# Shaping a minibinder against the repressor KorC

The target was KorC, a bacterial transcriptional repressor. Its binding site combined a strand near the N-terminus, one face of a helix, and a patch toward the C-terminus.

Target sequence: MNNVIRTETLRPFSDGWTPPTGEEIKAVLSLVEERSGNKFTGVDASKYIGLPSETGRGKGSRTFRRWCKEGGIPYAAWALLCYKAGFGVIWESDEQRGEN

The starting binder, 94 residues long: GKEKPISVKAVAVNGDDHRELWFFVNIGGKPFQMRVKLKSPDVSEEELIRAVRKRYEEKLAKKLKGYSDEQREEVLKLMEEEAREILKALKEEQ

Backbone model:
Amino acid sequence: MNNVIRTETLRPFSDGWTPPTGEEIKAVLSLVEERSGNKFTGVDASKYIGLPSETGRGKGSRTFRRWCKEGGIPYAAWALLCYKAGFGVIWESDEQRGEN
Amino acid sequence: GKEKPISVKAVAVNGDDHRELWFFVNIGGKPFQMRVKLKSPDVSEEELIRAVRKRYEEKLAKKLKGYSDEQREEVLKLMEEEAREILKALKEEQ
């Protein structure tokens, strides 16, 4: 169970953002599943963040698979996934988000 | 009864100064969230459960008024179970 996400992955890019590990990416995908009640695969994630399907049945993006294995997801892609999982808009400061 | 499925998942969001637990609750497809902020990284299980119960009563219980007492209690029970599992994982020395 991937139950820990570091705070520095959930802040604005210019505010000391640290990219997530592959494990943290997988944790966020799992949270999207929990939130929706439906499976949310790497294929679904690739489609959601706008990566083109590479080829073949059930594959999805080769690039996204690499990020899950080796890290290196770009900030914008990560931020979209965090938003879908329910973490809110991580690219805004707390003051601008109005979080309580 | 024939009530909608209930699921709870907790995630620790760790920072330098403090720790947050985020609880993601789903009842029959409807999502709810709750955060518990902890000021000490060395929280005991008893302190953690007390903080979870306090925050539940302050923030989440009112949002669940449309559900039965049994459903609300199951949500809280699952939240406590998730909190214990995260604490165990965080304190494991490997």
């Amino acid at each position: 169970m991937n139950n820990v996400i570091r705070t520095e992955t959930l802040r604005p890019f210019s505010d000391g953002w640290t990219p997530p590990t592959g494990e943290e990416i997988k944790a966020v995908l799992s949270l999207v599943e929990e939130r929706s009640g439906n499976k949310f695969t790497g294929v679904d994630a690739s489609k959601y963040i706008g990566l083109p399907s590479e080829t073949g049945r059930g594959k999805g993006s080769r690039t996204f698979r690499r990020w899950c294995k080796e890290g290196g997801i770009p900030y914008a892609a990560w931020a979209l996934l965090c938003y879908k999982a329910g973490f809110g808009v991580i690219w805004e400061s707390d003051e601008q988000r109005g979080e309580n | 009864g024939k009530e909608k499925p209930i699921s709870v998942k907790a995630v620790a969001v760790n920072g330098d100064d403090h720790r947050e637990l985020w609880f993601f609750v789903n009842i029959g497809g409807k999502p709810f969230q709750m955060r518990v902020k902890l000021k000490s990284p060395d929280v005991s299980e008893e302190e953690l459960i007390r903080a979870v119960r306090k925050r539940y009563e302050e923030k989440l219980a009112k949002k669940l008024k449309g559900y039965s007492d049994e459903q609300r209690e199951e949500v809280l029970k699952l939240m406590e179970e998730e909190a214990r599992e995260i604490l165990k994982a965080l304190k494991e020395e490997q």

The binder's first strand paired with the strand around KorC's Ile5, while its second and third strands faced KorC's Leu31, Glu34, Arg35, Gly86 and Phe87. All structures and binding effects here were computed, and none was measured. Each candidate was made from, and compared with, the running best, which changed only where stated.

## 1. Position 14

With leucine in place of the binder's Asn14, predicted affinity increased, and this candidate became the running best. Like asparagine, leucine touched KorC's Val4 and formed backbone hydrogen bonds with Ile5 and Thr7, although a further bond to Thr7 disappeared. A nonpolar side chain may have suited Val4 better. Elsewhere, binder Ala89 reached KorC's Met1 and binder Ala12 left Val4.

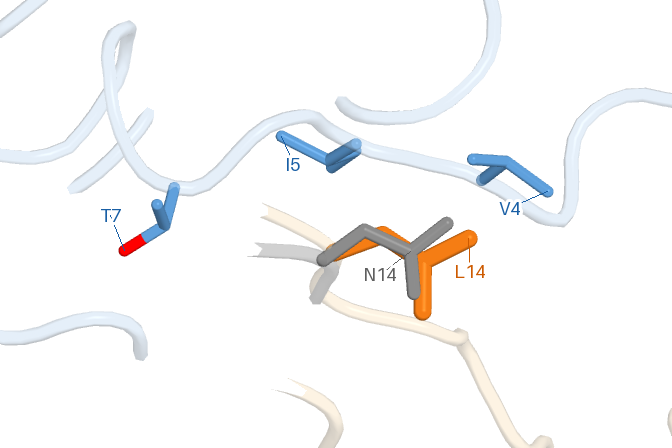
Leucine (orange) in place of Asn14 (gray), with KorC's Val4, Ile5 and Thr7 in blue. The close-ups each come from a single predicted structure, whose polar contacts are dashed; a bond that most other predictions lack is treated as absent in the text.

## 2. Position 14

Phenylalanine in place of the binder's Leu14 was predicted to bind more weakly. The backbone pairing survived, but the ring did not pack against KorC's Val4, which binder Ala12 touched instead. The ring was probably too bulky to sit well there.

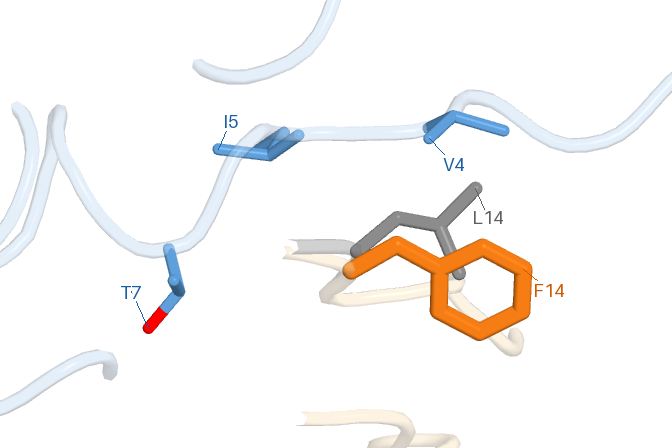
Phenylalanine in place of Leu14, near KorC's Val4, Ile5 and Thr7.

## 3. Position 22

Putting phenylalanine in place of the binder's Trp22 decreased predicted affinity sharply. Either ring rested against KorC's Phe87, but binder Gln33 lost its hydrogen bond to KorC's Arg35. Among these particular neighbours the smaller ring may have fitted poorly, though the contacts hardly explained so large a drop.

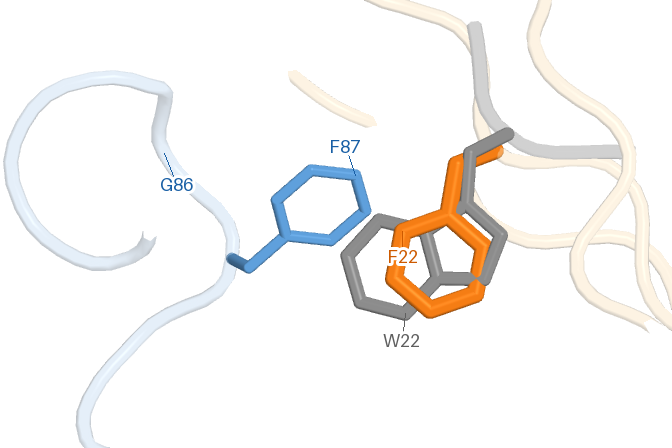
Phenylalanine in place of Trp22, beside KorC's Gly86 and Phe87.

## 4. Positions 4, 24, 39 and 89

This candidate had arginine in place of the binder's Lys4, valine in place of Phe24, proline in place of Lys39 and glutamine in place of Ala89. It was predicted to bind much more tightly and became the running best.

Binder Phe24 had lain against KorC's Leu31, Gly86 and Phe87, whereas valine met Glu34 and Arg35. Binder Gln89 offered an amide, which alanine lacks, and hydrogen-bonded to KorC's Asn3. The binder's Lys9 also bonded to Asn3, its Val13 reached Phe87, and its Val11 left Ile5. Positions 4 and 39 had no lasting contact before or after. No single substitution could be given the credit.

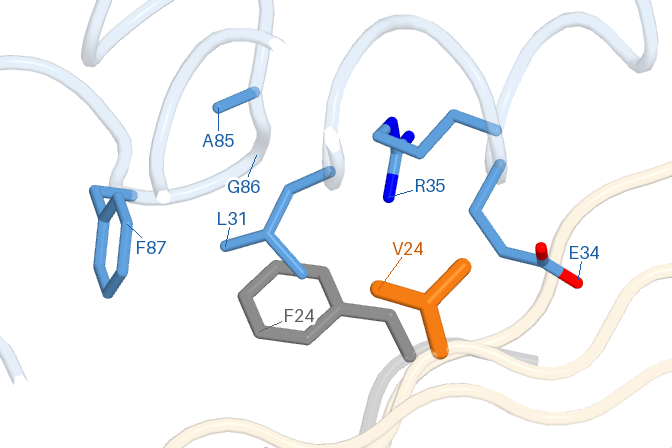
Valine in place of Phe24, with KorC's Leu31, Glu34, Arg35, Gly86 and Phe87.

## 5. Position 16

Glutamate in place of the binder's Asp16 left predicted affinity essentially unchanged. The substitution kept the charge, and neither loop residue engaged KorC steadily.

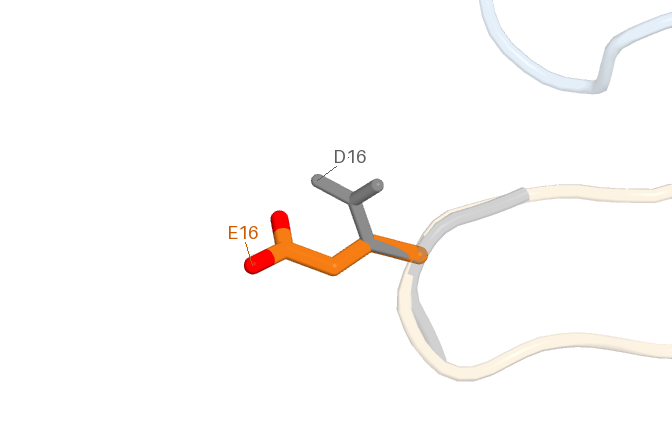
Glutamate in place of Asp16, with no KorC residue near enough to draw.

## 6. Position 33

Predicted affinity decreased with tyrosine in place of the binder's Gln33. Glutamine had bridged two parts of KorC, hydrogen-bonding to Arg35 and to the backbone of Gly86, against which it also packed. Tyrosine bonded to Arg35 and lay against it, but gave up Gly86 entirely, which was plausibly the cost.

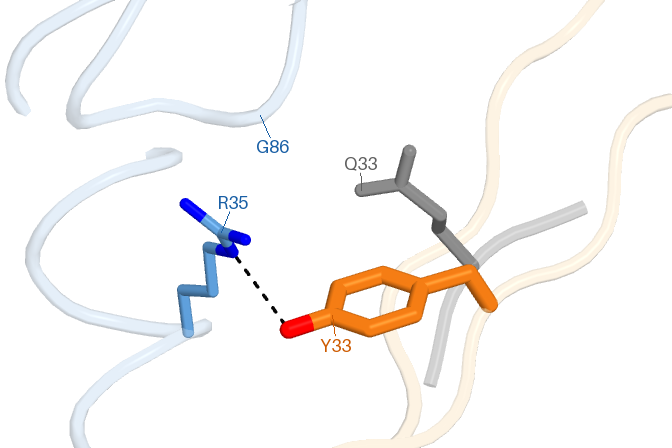
Tyrosine in place of Gln33, near KorC's Arg35 and Gly86.

## 7. Position 15

Leucine in place of the binder's Gly15 was predicted to bind far more weakly. Glycine had only grazed KorC's Thr7, and with leucine the complex could not be placed reliably. The loop may have needed glycine's small size or its unusual backbone angles.

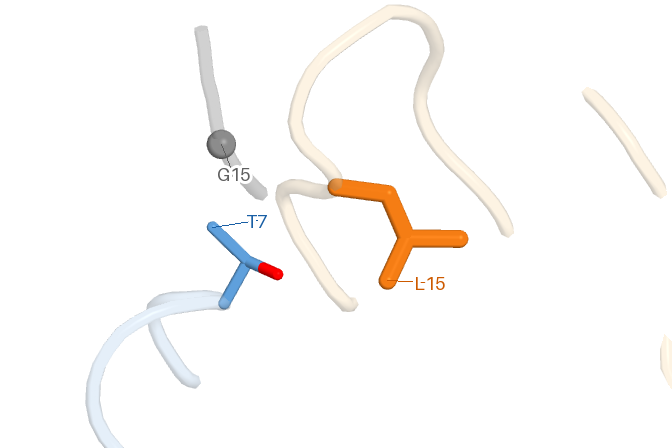
Leucine in place of Gly15, beside KorC's Thr7.

## 8. Positions 11, 12, 13 and 22

Here the binder carried tyrosine in place of Val11, valine in place of Ala12, phenylalanine in place of Val13 and tyrosine in place of Trp22. Together they decreased predicted affinity.

Binder Tyr11 added hydrogen bonds to KorC's Ser30 and the Leu31 backbone, and binder Val12 reached Val4. Position 13 traded KorC's Thr7 for Ile5, and position 22 traded Phe87 for Leu31. Meanwhile, hydrogen bonds from binder Ser7 to Glu34 and binder Lys9 to Asn3 vanished, and binder Asp16 came near KorC's similarly charged Glu8. The added bulk may have shifted the strand, but the individual effects could not be separated.

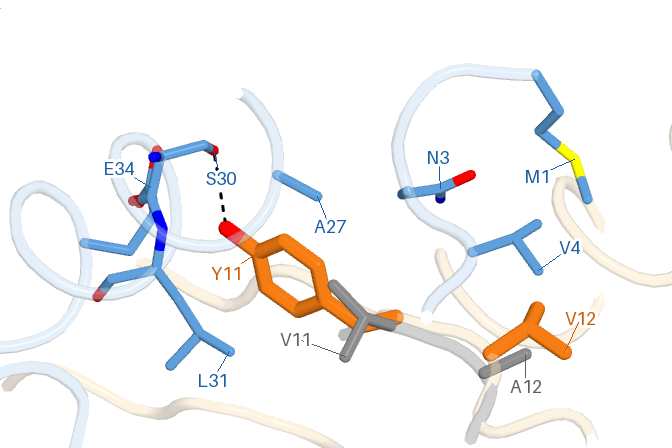
Tyrosine in place of Val11 and valine in place of Ala12, with KorC's Asn3, Val4, Ser30 and Leu31.

## 9. Positions 31 and 59

With glutamine in place of the binder's Pro31 and isoleucine in place of Lys59, predicted affinity decreased steeply. Glutamine kept proline's packing against KorC's Arg35 and bonded to its backbone. However, binder Asn26 lost its own bond to that backbone, and binder Gln33 lost its bond to Gly86. The new amide may have competed with Asn26. Position 59 made no persistent contact either way, but an effect on the binder's fold remained possible.

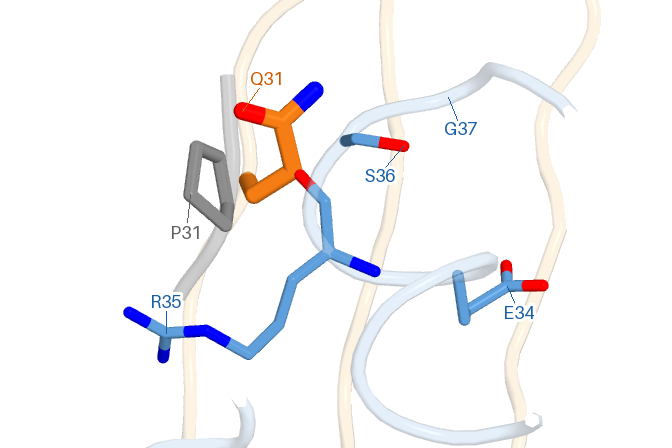
Glutamine in place of Pro31, near KorC's Glu34, Arg35, Ser36 and Gly37.

## 10. Positions 29 and 90

A candidate with threonine in place of the binder's Gly29 and phenylalanine in place of Leu90 was predicted to bind more weakly. Position 29 lost its faint contact with KorC's Arg35 and Ser36, while position 90 still just brushed Val4. Binder Asn26 gained a bond to Glu34 but lost the Arg35 backbone, and binder Lys9 let go of Asn3. Either substitution could have been responsible.

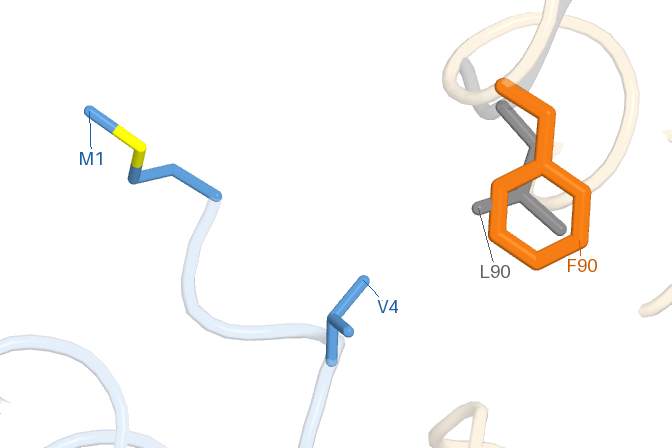
Phenylalanine in place of Leu90, near KorC's Met1 and Val4.

## 11. Positions 13 and 22

Isoleucine in place of the binder's Val13, together with phenylalanine in place of Trp22, increased predicted affinity, giving a new running best. The longer isoleucine kept KorC's Thr7 and Phe87 and also reached Leu10. Where tryptophan had touched only Phe87, phenylalanine also covered Leu31 and Gly86.

The same Phe22 had fared badly in candidate 3, when binder Phe24 occupied that hydrophobic patch. Val24 had probably freed the space, although Ile13 may have contributed too.

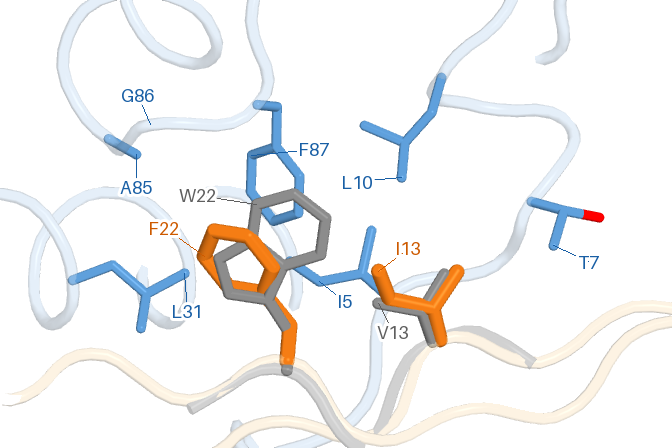
Isoleucine in place of Val13 and phenylalanine in place of Trp22, with KorC's Thr7, Leu10, Leu31, Gly86 and Phe87.

## 12. Position 16

On this running best, glutamate in place of the binder's Asp16 made little difference to predicted affinity. Once more, neither residue held on to KorC.

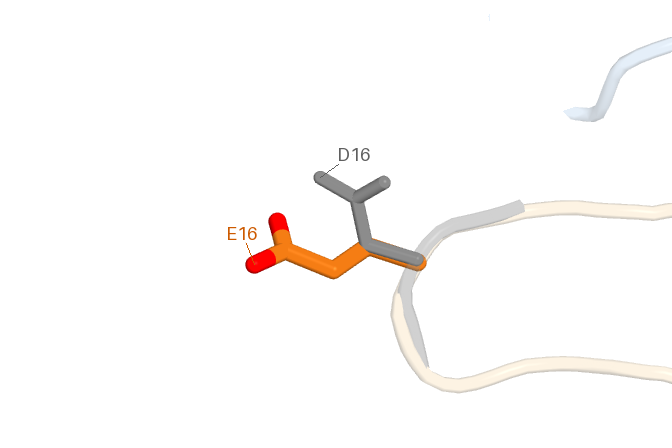
Glutamate in place of Asp16, with no KorC residue within drawing range.

## 13. Positions 8, 9, 14 and 89

The binder received threonine in place of Val8, arginine in place of Lys9, alanine in place of Leu14 and methionine in place of Gln89. It was predicted to bind much more weakly.

The original residues had all touched KorC: Val8 bonded through its backbone to Glu34, Lys9 lay across Ser30, Leu31 and Glu34, Leu14 paired with the target strand, and Gln89 bonded to Asn3. Methionine lacks that amide, but no trustworthy arrangement of the complex emerged, so the cause stayed unresolved.

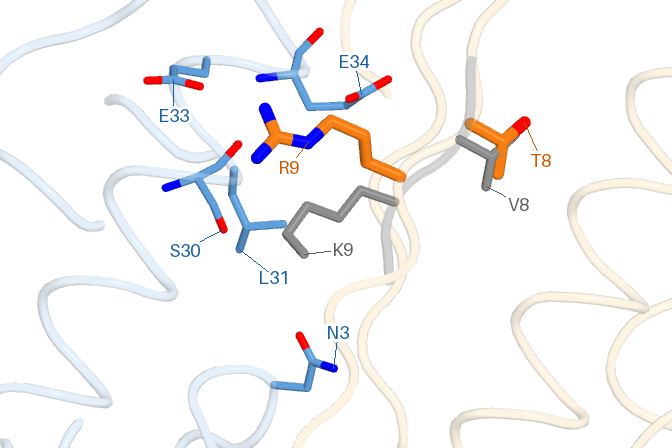
Arginine in place of Lys9 and threonine in place of Val8, overlaid on the earlier design's pose near KorC's Asn3, Ser30, Leu31 and Glu34.

## 14. Position 26

Glutamine in place of the binder's Asn26 decreased predicted affinity. Asparagine had hydrogen-bonded to the backbone of KorC's Glu34 and Arg35, near the end of the helix. Glutamine merely leaned on Arg35, and binder Gln33 lost Gly86. The extra methylene probably carried the amide past its partners.

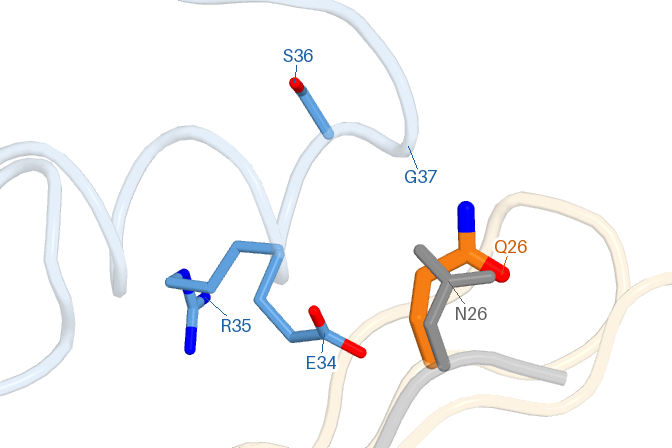
Glutamine in place of Asn26, beside KorC's Glu34, Arg35, Ser36 and Gly37.

## 15. Position 31

Predicted affinity held about level with valine in place of the binder's Pro31. Both packed against KorC's Arg35, suggesting that a compact nonpolar group sufficed. Binder Lys9 slipped off KorC's Ser30 without evident cost.

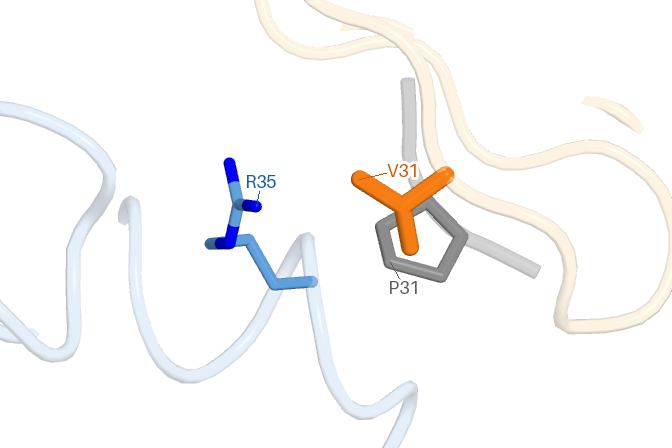
Valine in place of Pro31, next to KorC's Arg35.

## 16. Position 33

With isoleucine in place of the binder's Gln33, the candidate was predicted to bind about as tightly. The hydrogen bonds went, as did binder Lys9's contact with KorC's Ser30, but isoleucine packed against both Arg35 and Gly86. Set beside the tyrosine result, this suggested that spanning those residues mattered more than bonding to them.

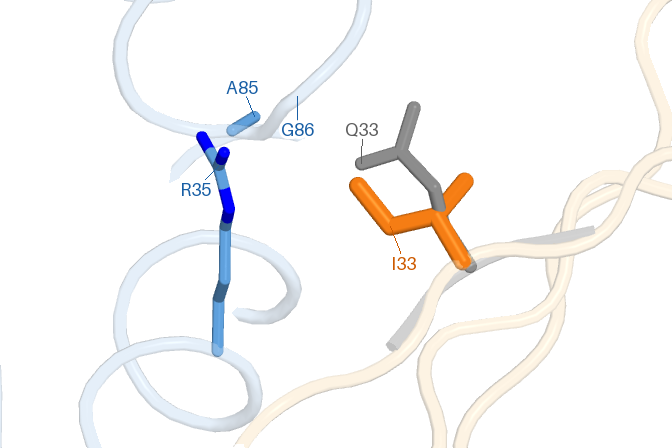
Isoleucine in place of Gln33, with KorC's Arg35, Ala85 and Gly86.

## 17. Positions 14 and 16

Alanine in place of the binder's Leu14, with glutamate in place of Asp16, produced no clear change in predicted affinity. Alanine kept the backbone pairing with KorC's Ile5 and Thr7, binder Ala12 took over the Val4 contact, and position 16 stayed unengaged. Leucine's packing therefore looked dispensable, and Ala14 alone was unlikely to explain candidate 13.

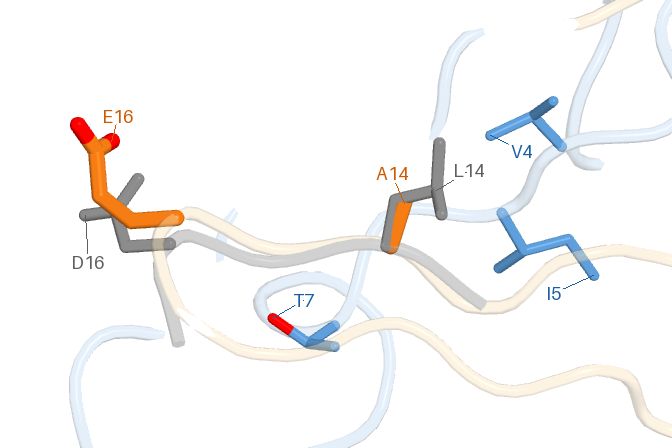
Alanine in place of Leu14 and glutamate in place of Asp16, with KorC's Val4, Ile5 and Thr7.

## What KorC wanted from a binder

The overall best was candidate 11, which also carried the substitutions of candidates 1 and 4. It was predicted to bind much more tightly than the start, with a confidently modelled interface.

Final sequence: GKERPISVKAVAILGDDHRELFFVVNIGGKPFQMRVKLPSPDVSEEELIRAVRKRYEEKLAKKLKGYSDEQREEVLKLMEEEAREILKQLKEEQ

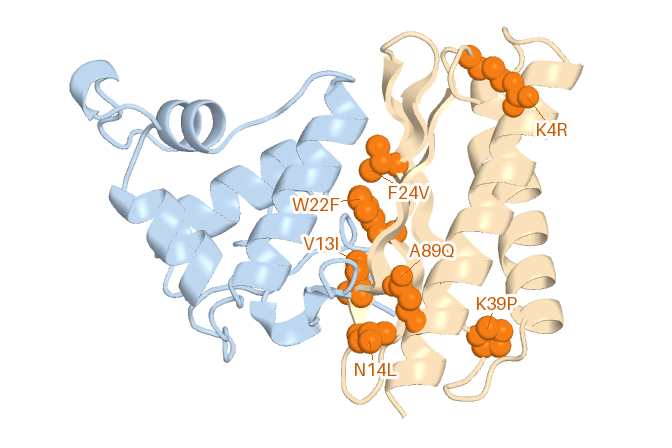
The whole final complex, with KorC pale blue, the binder pale orange and side chains that differ from the start as orange spheres.

The predictions favored backbone pairing of binder positions 12 and 14 with KorC's N-terminal strand, with leucine or alanine at 14 and glycine at 15. Over KorC's Leu10, Leu31, Gly86 and Phe87, they favored the binder's hydrophobic Ile13 and Phe22, with the smaller Val24 alongside. Around KorC's Arg35, they favored the short amide of binder Asn26, a compact nonpolar residue at 31, and glutamine or isoleucine at 33 reaching Gly86. Binder Ser7, Val8, Lys9, Val11 and Gln89 completed the interface at KorC's Glu34, Leu31 and Asn3, though none was tested alone.

The predictions argued against phenylalanine at binder position 14, leucine at 15, glutamine at 26, tyrosine at 33, and phenylalanine at both 22 and 24.